The target is an HTH cro/C1-type domain-containing protein from Paracoccaceae, and the sequence used here may be just one domain of it. Its binding site spans several helices and the loops next to them.

Target sequence: MAKLNKYLEAAKLGQAVFSESIGVTQATVSRLARGKMVPSLELALAIEVVTNGAVPVSSWVTPQPANPSSDIIQEAS

The starting binder was an antibody Fv: VH: QVQLQQPGSELVRPGASVKLSCKASGYNLTDYLIHWVKQRPGQGLEWIGNIMSDSGKTNYNEKFKRKATLTVDTSSNTAYMELSSLTSEDSAVYFCTVLAGIYWGQGTSVTVSS VL: DVVMTQTPLSLPVSLGDQASISCRSSQSLVDSNGYTQLHWYLQKPGQSPKLLIYKASNLFSGVPDRFSGSGSGTDFTLKISRVEAEDLGVYFCSQMLQTPPTFGGGTKLEIK

Modelled complex:
Amino acid sequence: MAKLNKYLEAAKLGQAVFSESIGVTQATVSRLARGKMVPSLELALAIEVVTNGAVPVSSWVTPQPANPSSDIIQEAS
Amino acid sequence: QVQLQQPGSELVRPGASVKLSCKASGYNLTDYLIHWVKQRPGQGLEWIGNIMSDSGKTNYNEKFKRKATLTVDTSSNTAYMELSSLTSEDSAVYFCTVLAGIYWGQGTSVTVSS
Amino acid sequence: DVVMTQTPLSLPVSLGDQASISCRSSQSLVDSNGYTQLHWYLQKPGQSPKLLIYKASNLFSGVPDRFSGSGSGTDFTLKISRVEAEDLGVYFCSQMLQTPPTFGGGTKLEIK
């Protein structure tokens, strides 16, 4: 889920500024904001701290379940 | 689990250099900004500097800019701090820390002894 | 640099007492979003610092609720409502709003 991206947009924060505040690379923030990465528990806690709860640990529950329908569709076709 | 592994102690001679390691386990160091912090007995904590693991870009506290050199070896998942021209003032515990000071290594006690 | 001043330097207590530790900063720690960038750590002997409270008043994960933080601007307080043996050690406040990050000199919480 790209809840972090929505937070950054609403707060008008650049990824570079945010990356400094949580202590990760800007490339890591980009992957998190685009949903290309699920953070470790430790990183998720750091994000919750830095965002003052706006992006809680629970927000990293996968928004797309691993969907066997997608795999089944690929096999049937 | 994120762990930062540091050797417990180093005994070194005045005027020499020492290279302290901080090995990450449970995550890829290239995602993190690594900070180093000095603690002398009975004194507070002092920020030495940080290093951006993917680019190797460093920022130093002016007080340590001529004392410390920070590097990262991504192939071994290890950050390093080299301290040069050691004096008794450099005897301290040195920590690495990530995620804005939320997670810390256990520290290396450096003793500079003549 | 932002100077962080802690008092007292040593705080002897009996178990079960309330404890109160003060931290003052030489500049406001309120960021552009209105959050106070003041953090509290506990360091037990032979260990690394552990985060207790972030942004002046928020308990970090796993920290007992007998800890609380308060304050704004430049004056901050950490309180422990009933001191337990596991709370003994050195408490540090820190700021990371301005470079370099700076720390208070520490307050040693110890048994009378």
């Amino acid at each position: 889920m790209a809840k972090l991206n929505k937070y950054l947009e609403a707060a008008k924060l650049g990824q570079a500024v945010f990356s400094e505040s949580i202590g990760v690379t800007q490339a890591t923030v980009s992957r998190l904001a685009r949903g290309k990465m699920v953070p470790s528990l430790e990183l998720a806690l750091a994000i919750e701290v830095v965002t003052n709860g706006a992006v809680p640990v629970s927000s990293w529950v996968t928004p797309q379940p691993a969907n066997p329908s997608s795999d089944i569709i690929q096999e049937a076709s | 689990q994120v762990q930062l592994q540091q050797p417990g102690s180093e005994l070194v001679r005045p005027g020499a250099s020492v290279k302290l390691s901080c090995k990450a386990s449970g995550y890829n160091l290239t995602d993190y900004l690594i900070h180093w912090v000095k603690q002398r007995p009975g004194q507070g904590l002092e920020w030495i500097g940080n290093i951006m693991s993917d680019s190797g870009k460093t920022n130093y506290n002016e007080k340590f800019k001529r004392k410390a050199t920070l590097t990262v070896d991504t192939s071994s998942n290890t950050a390093y701090m080299e301290l040069s021209s050691l004096t008794s003032e450099d005897s301290a515990v040195y920590f690495c820390t990530v995620l804005a000071g939320i997670y810390w290594g256990q520290g290396t006690s450096v003793t500079v002894s003549s | 640099d932002v100077v962080m001043t802690q008092t007292p330097l040593s705080l002897p207590v009996s178990l079960g007492d309330q404890a109160s530790i003060s931290c003052r900063s030489s500049q406001s720690l309120v960021d552009s979003n209105g959050y106070t960038q003041l953090h509290w750590y506990l360091q037990k002997p032979g260990q690394s610092p552990k985060l207790l409270i972030y942004k002046a008043s928020n308990l970090f994960s796993g920290v007992p609720d007998r800890f609380s933080g308060s304050g704004s601007g430049t004056d901050f307080t950490l309180k422990i409502s009933r001191v337990e043996a596991e709370d003994l050690g050195v408490y540090f406040c820190s700021q990371m709003l301005q470079t370099p990050p700076t720390f208070g000199g520490g307050t040693k919480l110890e048994i009378k």

All structures and effects on binding described here were computed, not measured. Numbering is sequential along each chain and follows no antibody scheme. Binder residues are marked VH or VL, and unmarked residues belong to the target. Each candidate was compared with its parent, the best design up to that point.

At the start, VH CDR-H1 and CDR-H2 lay against the G23–T25 loop. VH CDR-H3 covered the helix face formed by E42, L43, A46 and V49, while VL met that helix at L45, V49 and V50 and reached N52 just beyond it.

The predicted effect of VH L33S with VL Y35D on binding was negative. VH L33 had rested on G23, sharing a main-chain hydrogen bond with it, and VL Y35 had lain against N52. Smaller side chains may have covered these loops less well, but the candidate gave no reliable model in which to check.

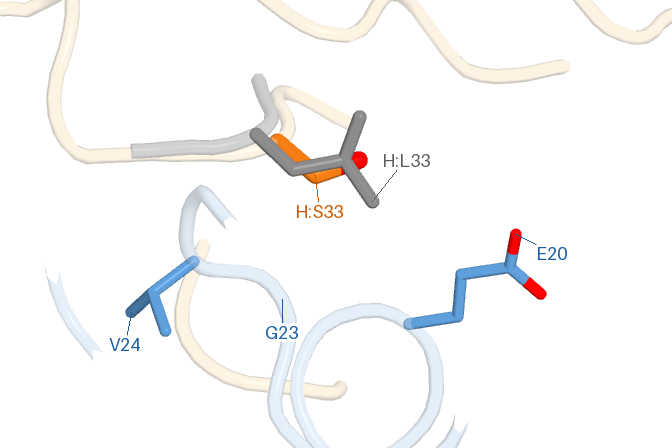
VH L33S near E20, G23 and V24, with the old side chain gray, the new one orange and target residues blue. Throughout, dashed lines are the polar contacts of just the one model drawn; the text goes by what most predictions agree on, which may be fewer bonds.

Following VH Y32L, VH L99V and VL Y35R, the complex showed greatly impaired predicted binding. In the parent, VH Y32 touched V24, VL Y35 touched N52, and VH L99 sat against E42, L43 and A46. Valine may be too short to span that helix face, although the binder could not be placed with confidence.

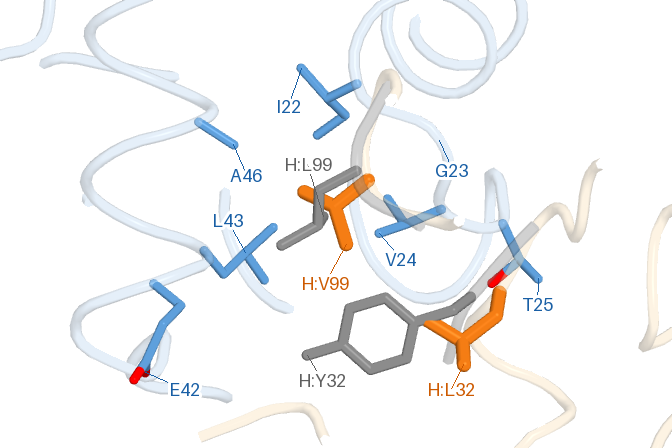
VH L99V and VH Y32L with V24, E42, L43 and A46.

A candidate carrying VH L99I and VL K55L was expected to come out far behind the parent. Leucine lacks the amine with which VL K55 had hydrogen-bonded to the backbone of V49 and V50, and isoleucine at VH 99 branches closer to the main chain. Either could have mattered, and the new contacts remained uncertain.

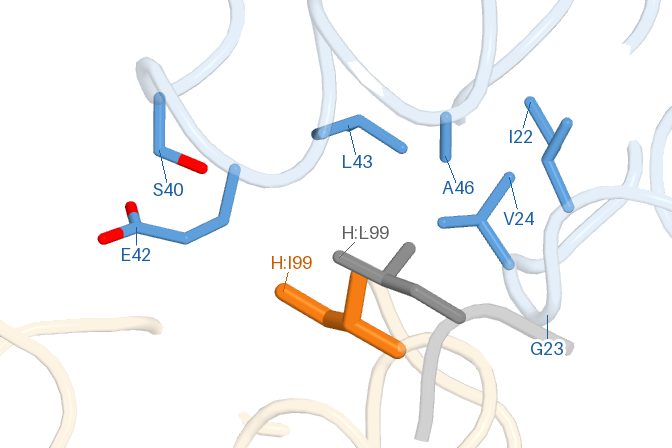
VH L99I with I22, E42, L43 and A46.

VH D31E with VH L99F had a negative effect on computed binding. VH D31 had made a main-chain hydrogen bond with T25, a hydrogen bond to T28 and a salt bridge with R31. A longer acid might have fitted poorly there, or the ring at VH 99 might have crowded the helix, but no dependable structure emerged.

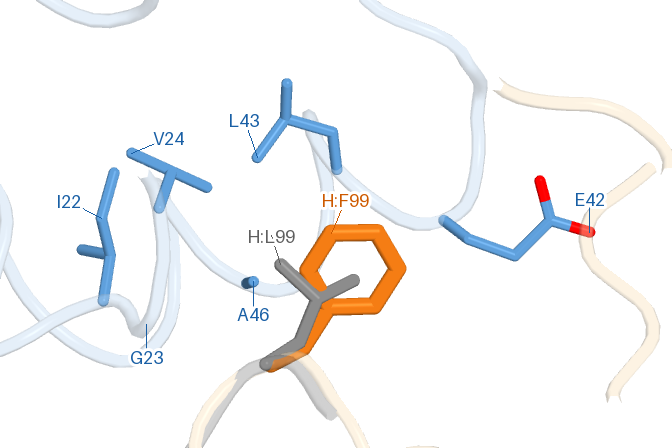
VH L99F with V24, E42, L43 and A46.

After VL Y35S and VL F60H, modelled binding was weaker. VL Y35 had contacted N52, and VL F60 had covered L45 and V49. The more polar histidine plausibly suited that hydrophobic patch less well, though the binding geometry was unresolved and serine also removed a ring.

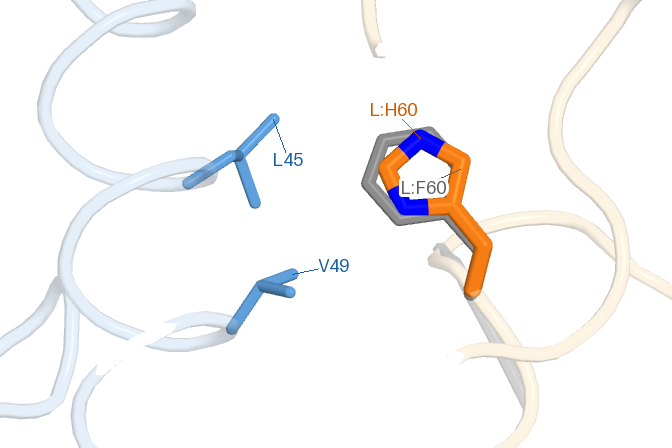
VL F60H with L45 and V49.

VH L33R with VL N33L was predicted to come out ahead of the parent. The arginine kept the packing and main-chain hydrogen bond at G23 and also reached E20, lying against it and hydrogen-bonding to its backbone. VL L33 grazed Y7 and A11, where asparagine had made no lasting contact. The reach to E20 seemed the likelier benefit, though neither mutation was tested alone. Both were carried forward.

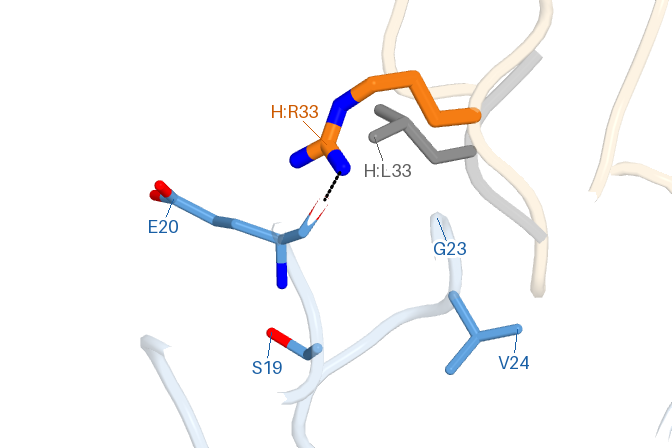
VH L33R with S19, E20, G23 and V24.

The computed effect of VH Y32H with VH R33E was strongly negative. The replaced residues had contacted V24, G23 and E20, and the new complex could not be modelled reliably. An acid close to E20 could be repelled by it, and histidine offers V24 less hydrophobic surface than tyrosine.

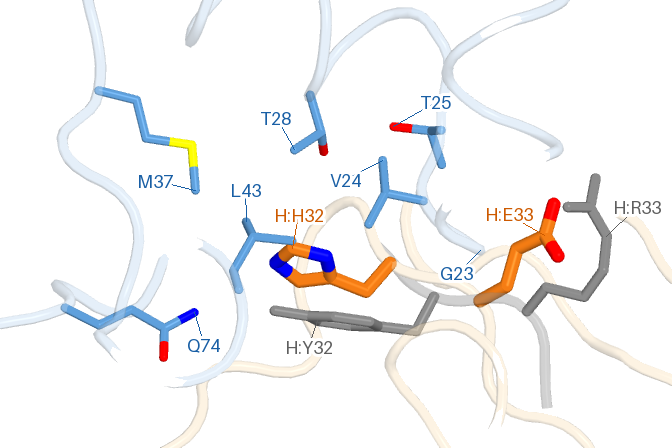
VH R33E and VH Y32H with G23, V24 and T25.

Following VH R33S and VL L33Y, predicted binding fell sharply. Serine preserved the G23 contacts but lost those with E20, while VL Y33 settled against L13 in place of the light contact with Y7 and A11. This again suggested that reaching E20 was useful, although the tyrosine may have carried its own cost.

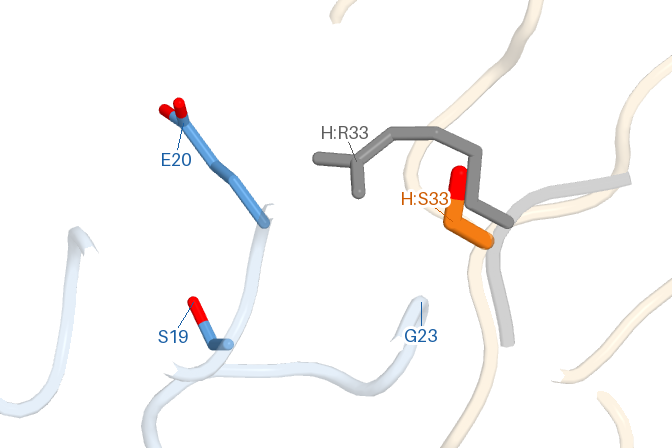
VH R33S with S19, E20 and G23.

VL Y35D with VL Q37D was expected to finish far ahead of the parent. VL D35 stayed against N52 and added a hydrogen bond, a natural pairing of carboxylate and amide. VL 37 had no persistent target contact before or after. Elsewhere, VL L33 settled onto A11, while hydrogen bonds to the target backbone were lost from VH R33 (to E20) and VL K55 (to V49 and V50). VL Y35D had earlier fared worse alongside VH L33S, so the background or the accompanying mutation evidently mattered. Both aspartates were kept.

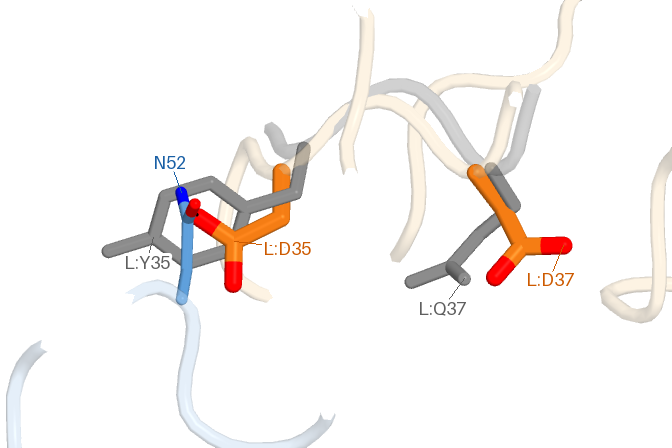
VL Y35D and VL Q37D with N52.

Together, VH S53G, VH G101F and VL T36N had a positive effect on predicted binding. None of these positions held a stable contact with the target in either design, so the contacts did not explain the gain. A change in loop shape was one possibility. All three passed into the new parent.

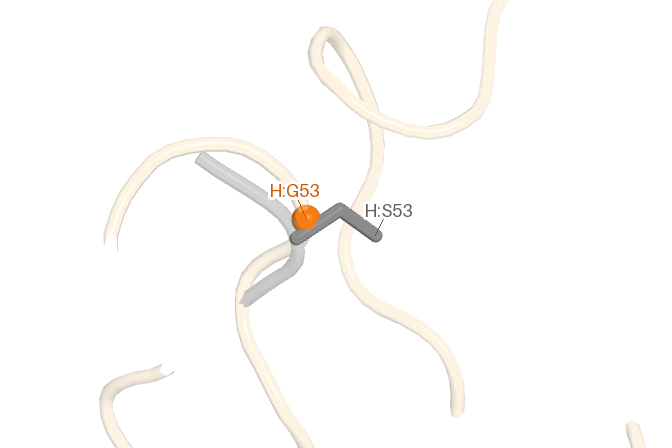
VH S53G, with no target residue near enough to be drawn.

With VH T30S and VH L99I, the modelled complex bound less well. VH 30 only brushed T25 either way. VH I99 retained A46 but lost E42 and L43, while VH M52 gained contact with V24. Since leucine and isoleucine are the same size, the lost packing pointed to side-chain shape.

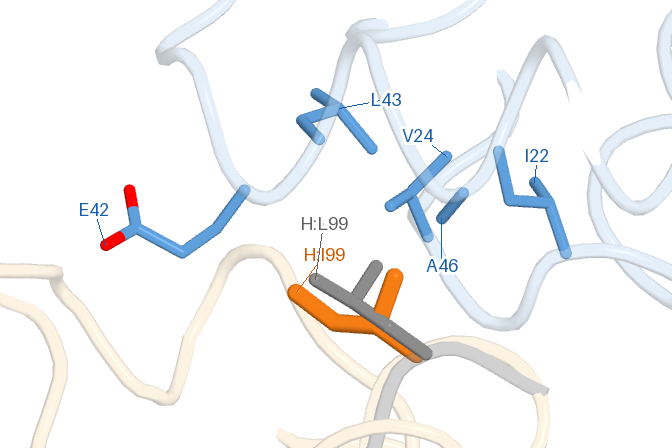
VH L99I with V24, E42, L43 and A46.

VH Y32M with VH D54N was predicted to come out level with the parent, which was retained. Tyrosine's packing against V24 gave way to methionine's glancing contact with G23 and V24, and VH 54 loosened against T25. Close packing at these positions therefore appeared dispensable.

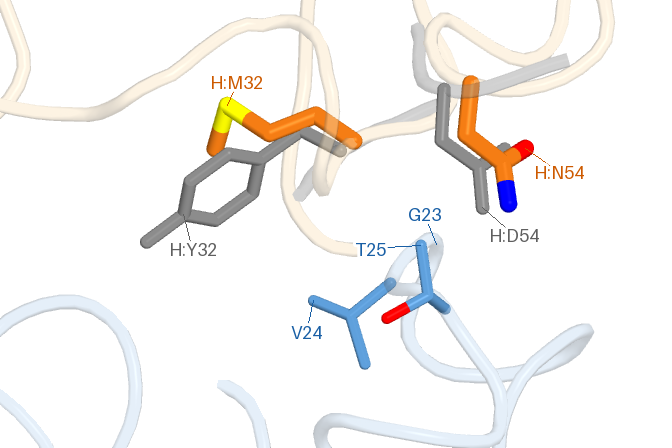
VH Y32M and VH D54N with G23, V24 and T25.

The computed effect of VH D31S with VL N58T was neutral, and neither was kept. In this parent, VH D31 no longer engaged T28 or R31, and its main-chain hydrogen bond with T25 survived the change to serine. VL T58 hydrogen-bonded to N52 as asparagine had, and VH M52 picked up V24. Preserving the hydrogen bonds probably explained the tolerance.

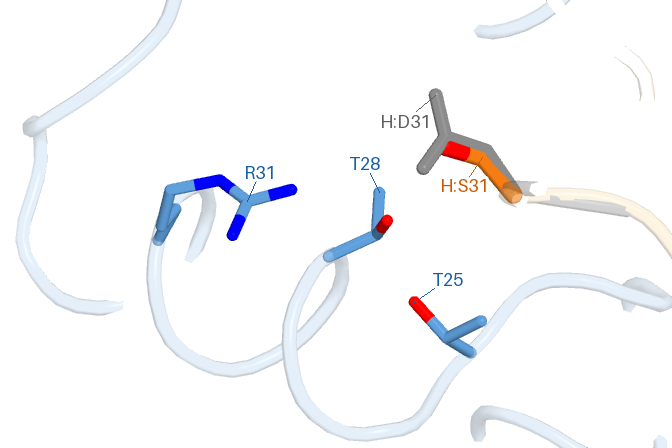
VH D31S with T25, T28 and R31.

Following VH Y103P, VL K55R and VL N58P, predicted binding was impaired. VH Y103 had leaned on E42 and hydrogen-bonded to its backbone, and proline did neither. VL P58 gave up the hydrogen bond to N52 and scarcely reached it. VL R55 kept its packing on V50 and N52 and regained hydrogen bonds to the V49 and V50 backbone, which apparently did not offset those losses.

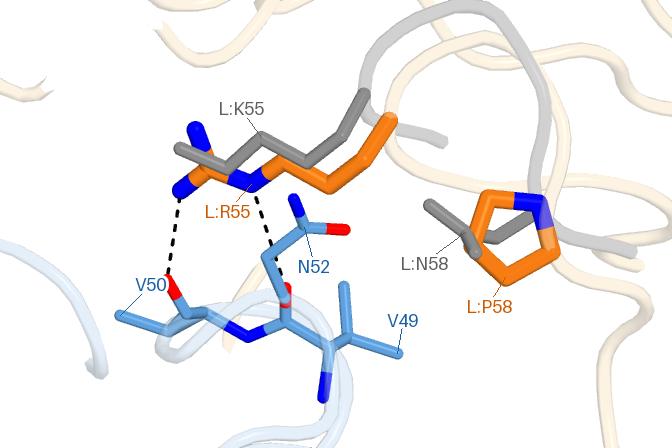
VL K55R and VL N58P with V49, V50 and N52.

A candidate with VH L99Y, VH I102P and VH Y103N was expected to fall far behind the parent. The original residues had together covered E42, L43, A46 and V49. No trustworthy arrangement was found for their replacements, but a bulky ring, a backbone-constraining proline and a small amide probably disrupted the fit to this helix.

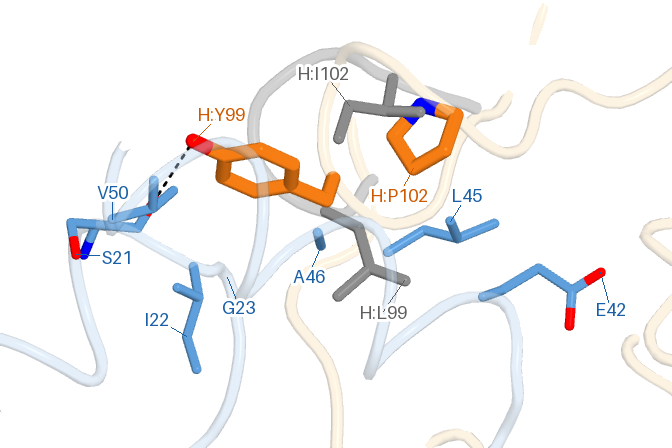
VH L99Y and VH I102P with E42, L45, A46 and V50.

VH R33L, VH D54R and VL Y54R had a strongly negative effect on modelled binding. VH R33 by now formed a salt bridge with E20, which leucine lost while still holding G23. VH R54 only skimmed T25, where aspartate had packed, and VL R54 kept V49 but lost N52. The result matched the other replacements of VH R33, though each of these mutations gave up contact.

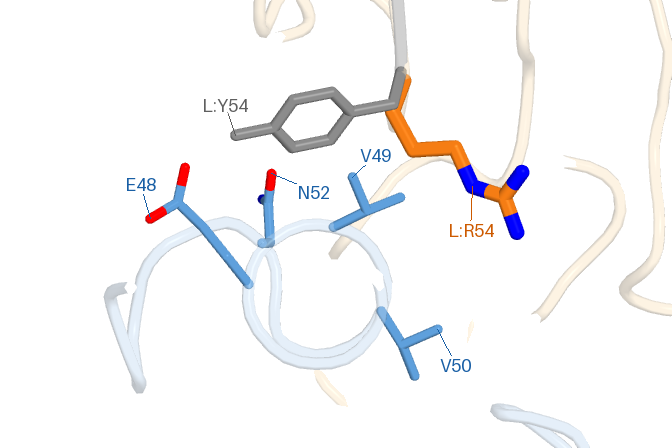
VL Y54R with E48, V49, V50 and N52.

After VH I102F and VL S61D, predicted binding was much weaker. VH F102 still lay on A46 and V49, VL D61 pressed more closely on L45 than serine had, and VH D31 recovered its bonds to T28 and R31. These contacts did not account for the drop. An oversized ring or a charge against hydrophobic L45 might have contributed.

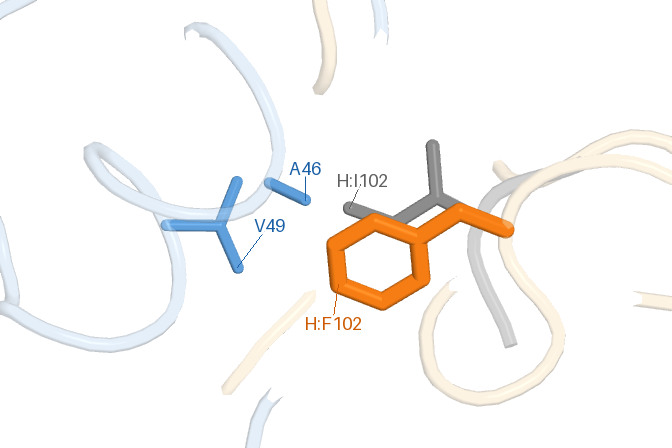
VH I102F with A46 and V49.

The best design combined VH L33R, VH S53G and VH G101F with VL N33L, VL Y35D, VL T36N and VL Q37D. It was predicted to bind far better than the starting Fv, and its interface was modelled with confidence.

Final sequence: VH: QVQLQQPGSELVRPGASVKLSCKASGYNLTDYRIHWVKQRPGQGLEWIGNIMGDSGKTNYNEKFKRKATLTVDTSSNTAYMELSSLTSEDSAVYFCTVLAFIYWGQGTSVTVSS VL: DVVMTQTPLSLPVSLGDQASISCRSSQSLVDSLGDNDLHWYLQKPGQSPKLLIYKASNLFSGVPDRFSGSGSGTDFTLKISRVEAEDLGVYFCSQMLQTPPTFGGGTKLEIK

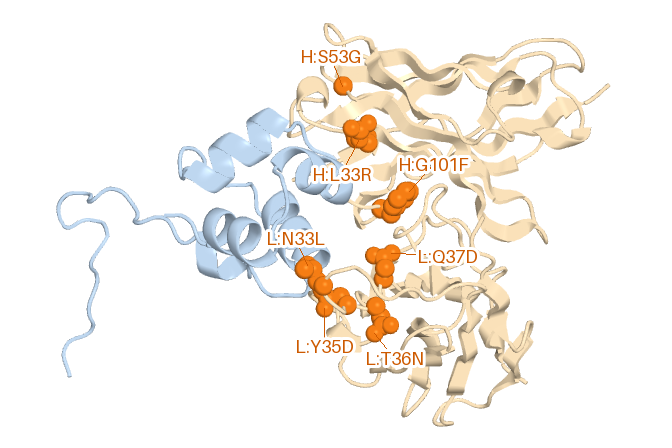
The whole final complex, with the target pale blue, the binder pale orange and side chains that differ from the start as orange spheres.

Overall, the predictions favored hydrophobic cover along the helix from E42 to V50: leucine at VH 99, isoleucine at VH 102, and aromatic rings at VH 103, VL 54 and VL 60. On one side, they favored main-chain hydrogen bonds from VH 100, VH 33 and VH 31 to I22, G23 and T25 respectively, with arginine at VH 33 reaching E20. On the other, they favored small hydrogen-bonding partners for N52, namely aspartate at VL 35 and asparagine or threonine at VL 58, with VL K55 lying against V50 and N52. VH 31, VH 32 and VH 54 tolerated some substitutions.

Because mutations always came in groups, conclusions about single positions remained inferences. Within that limit, the predictions argued against reshaping VH L99, replacing VH R33 with a shorter or acidic residue, putting proline at contact positions, enlarging VH I102, and setting histidine or aspartate against L45.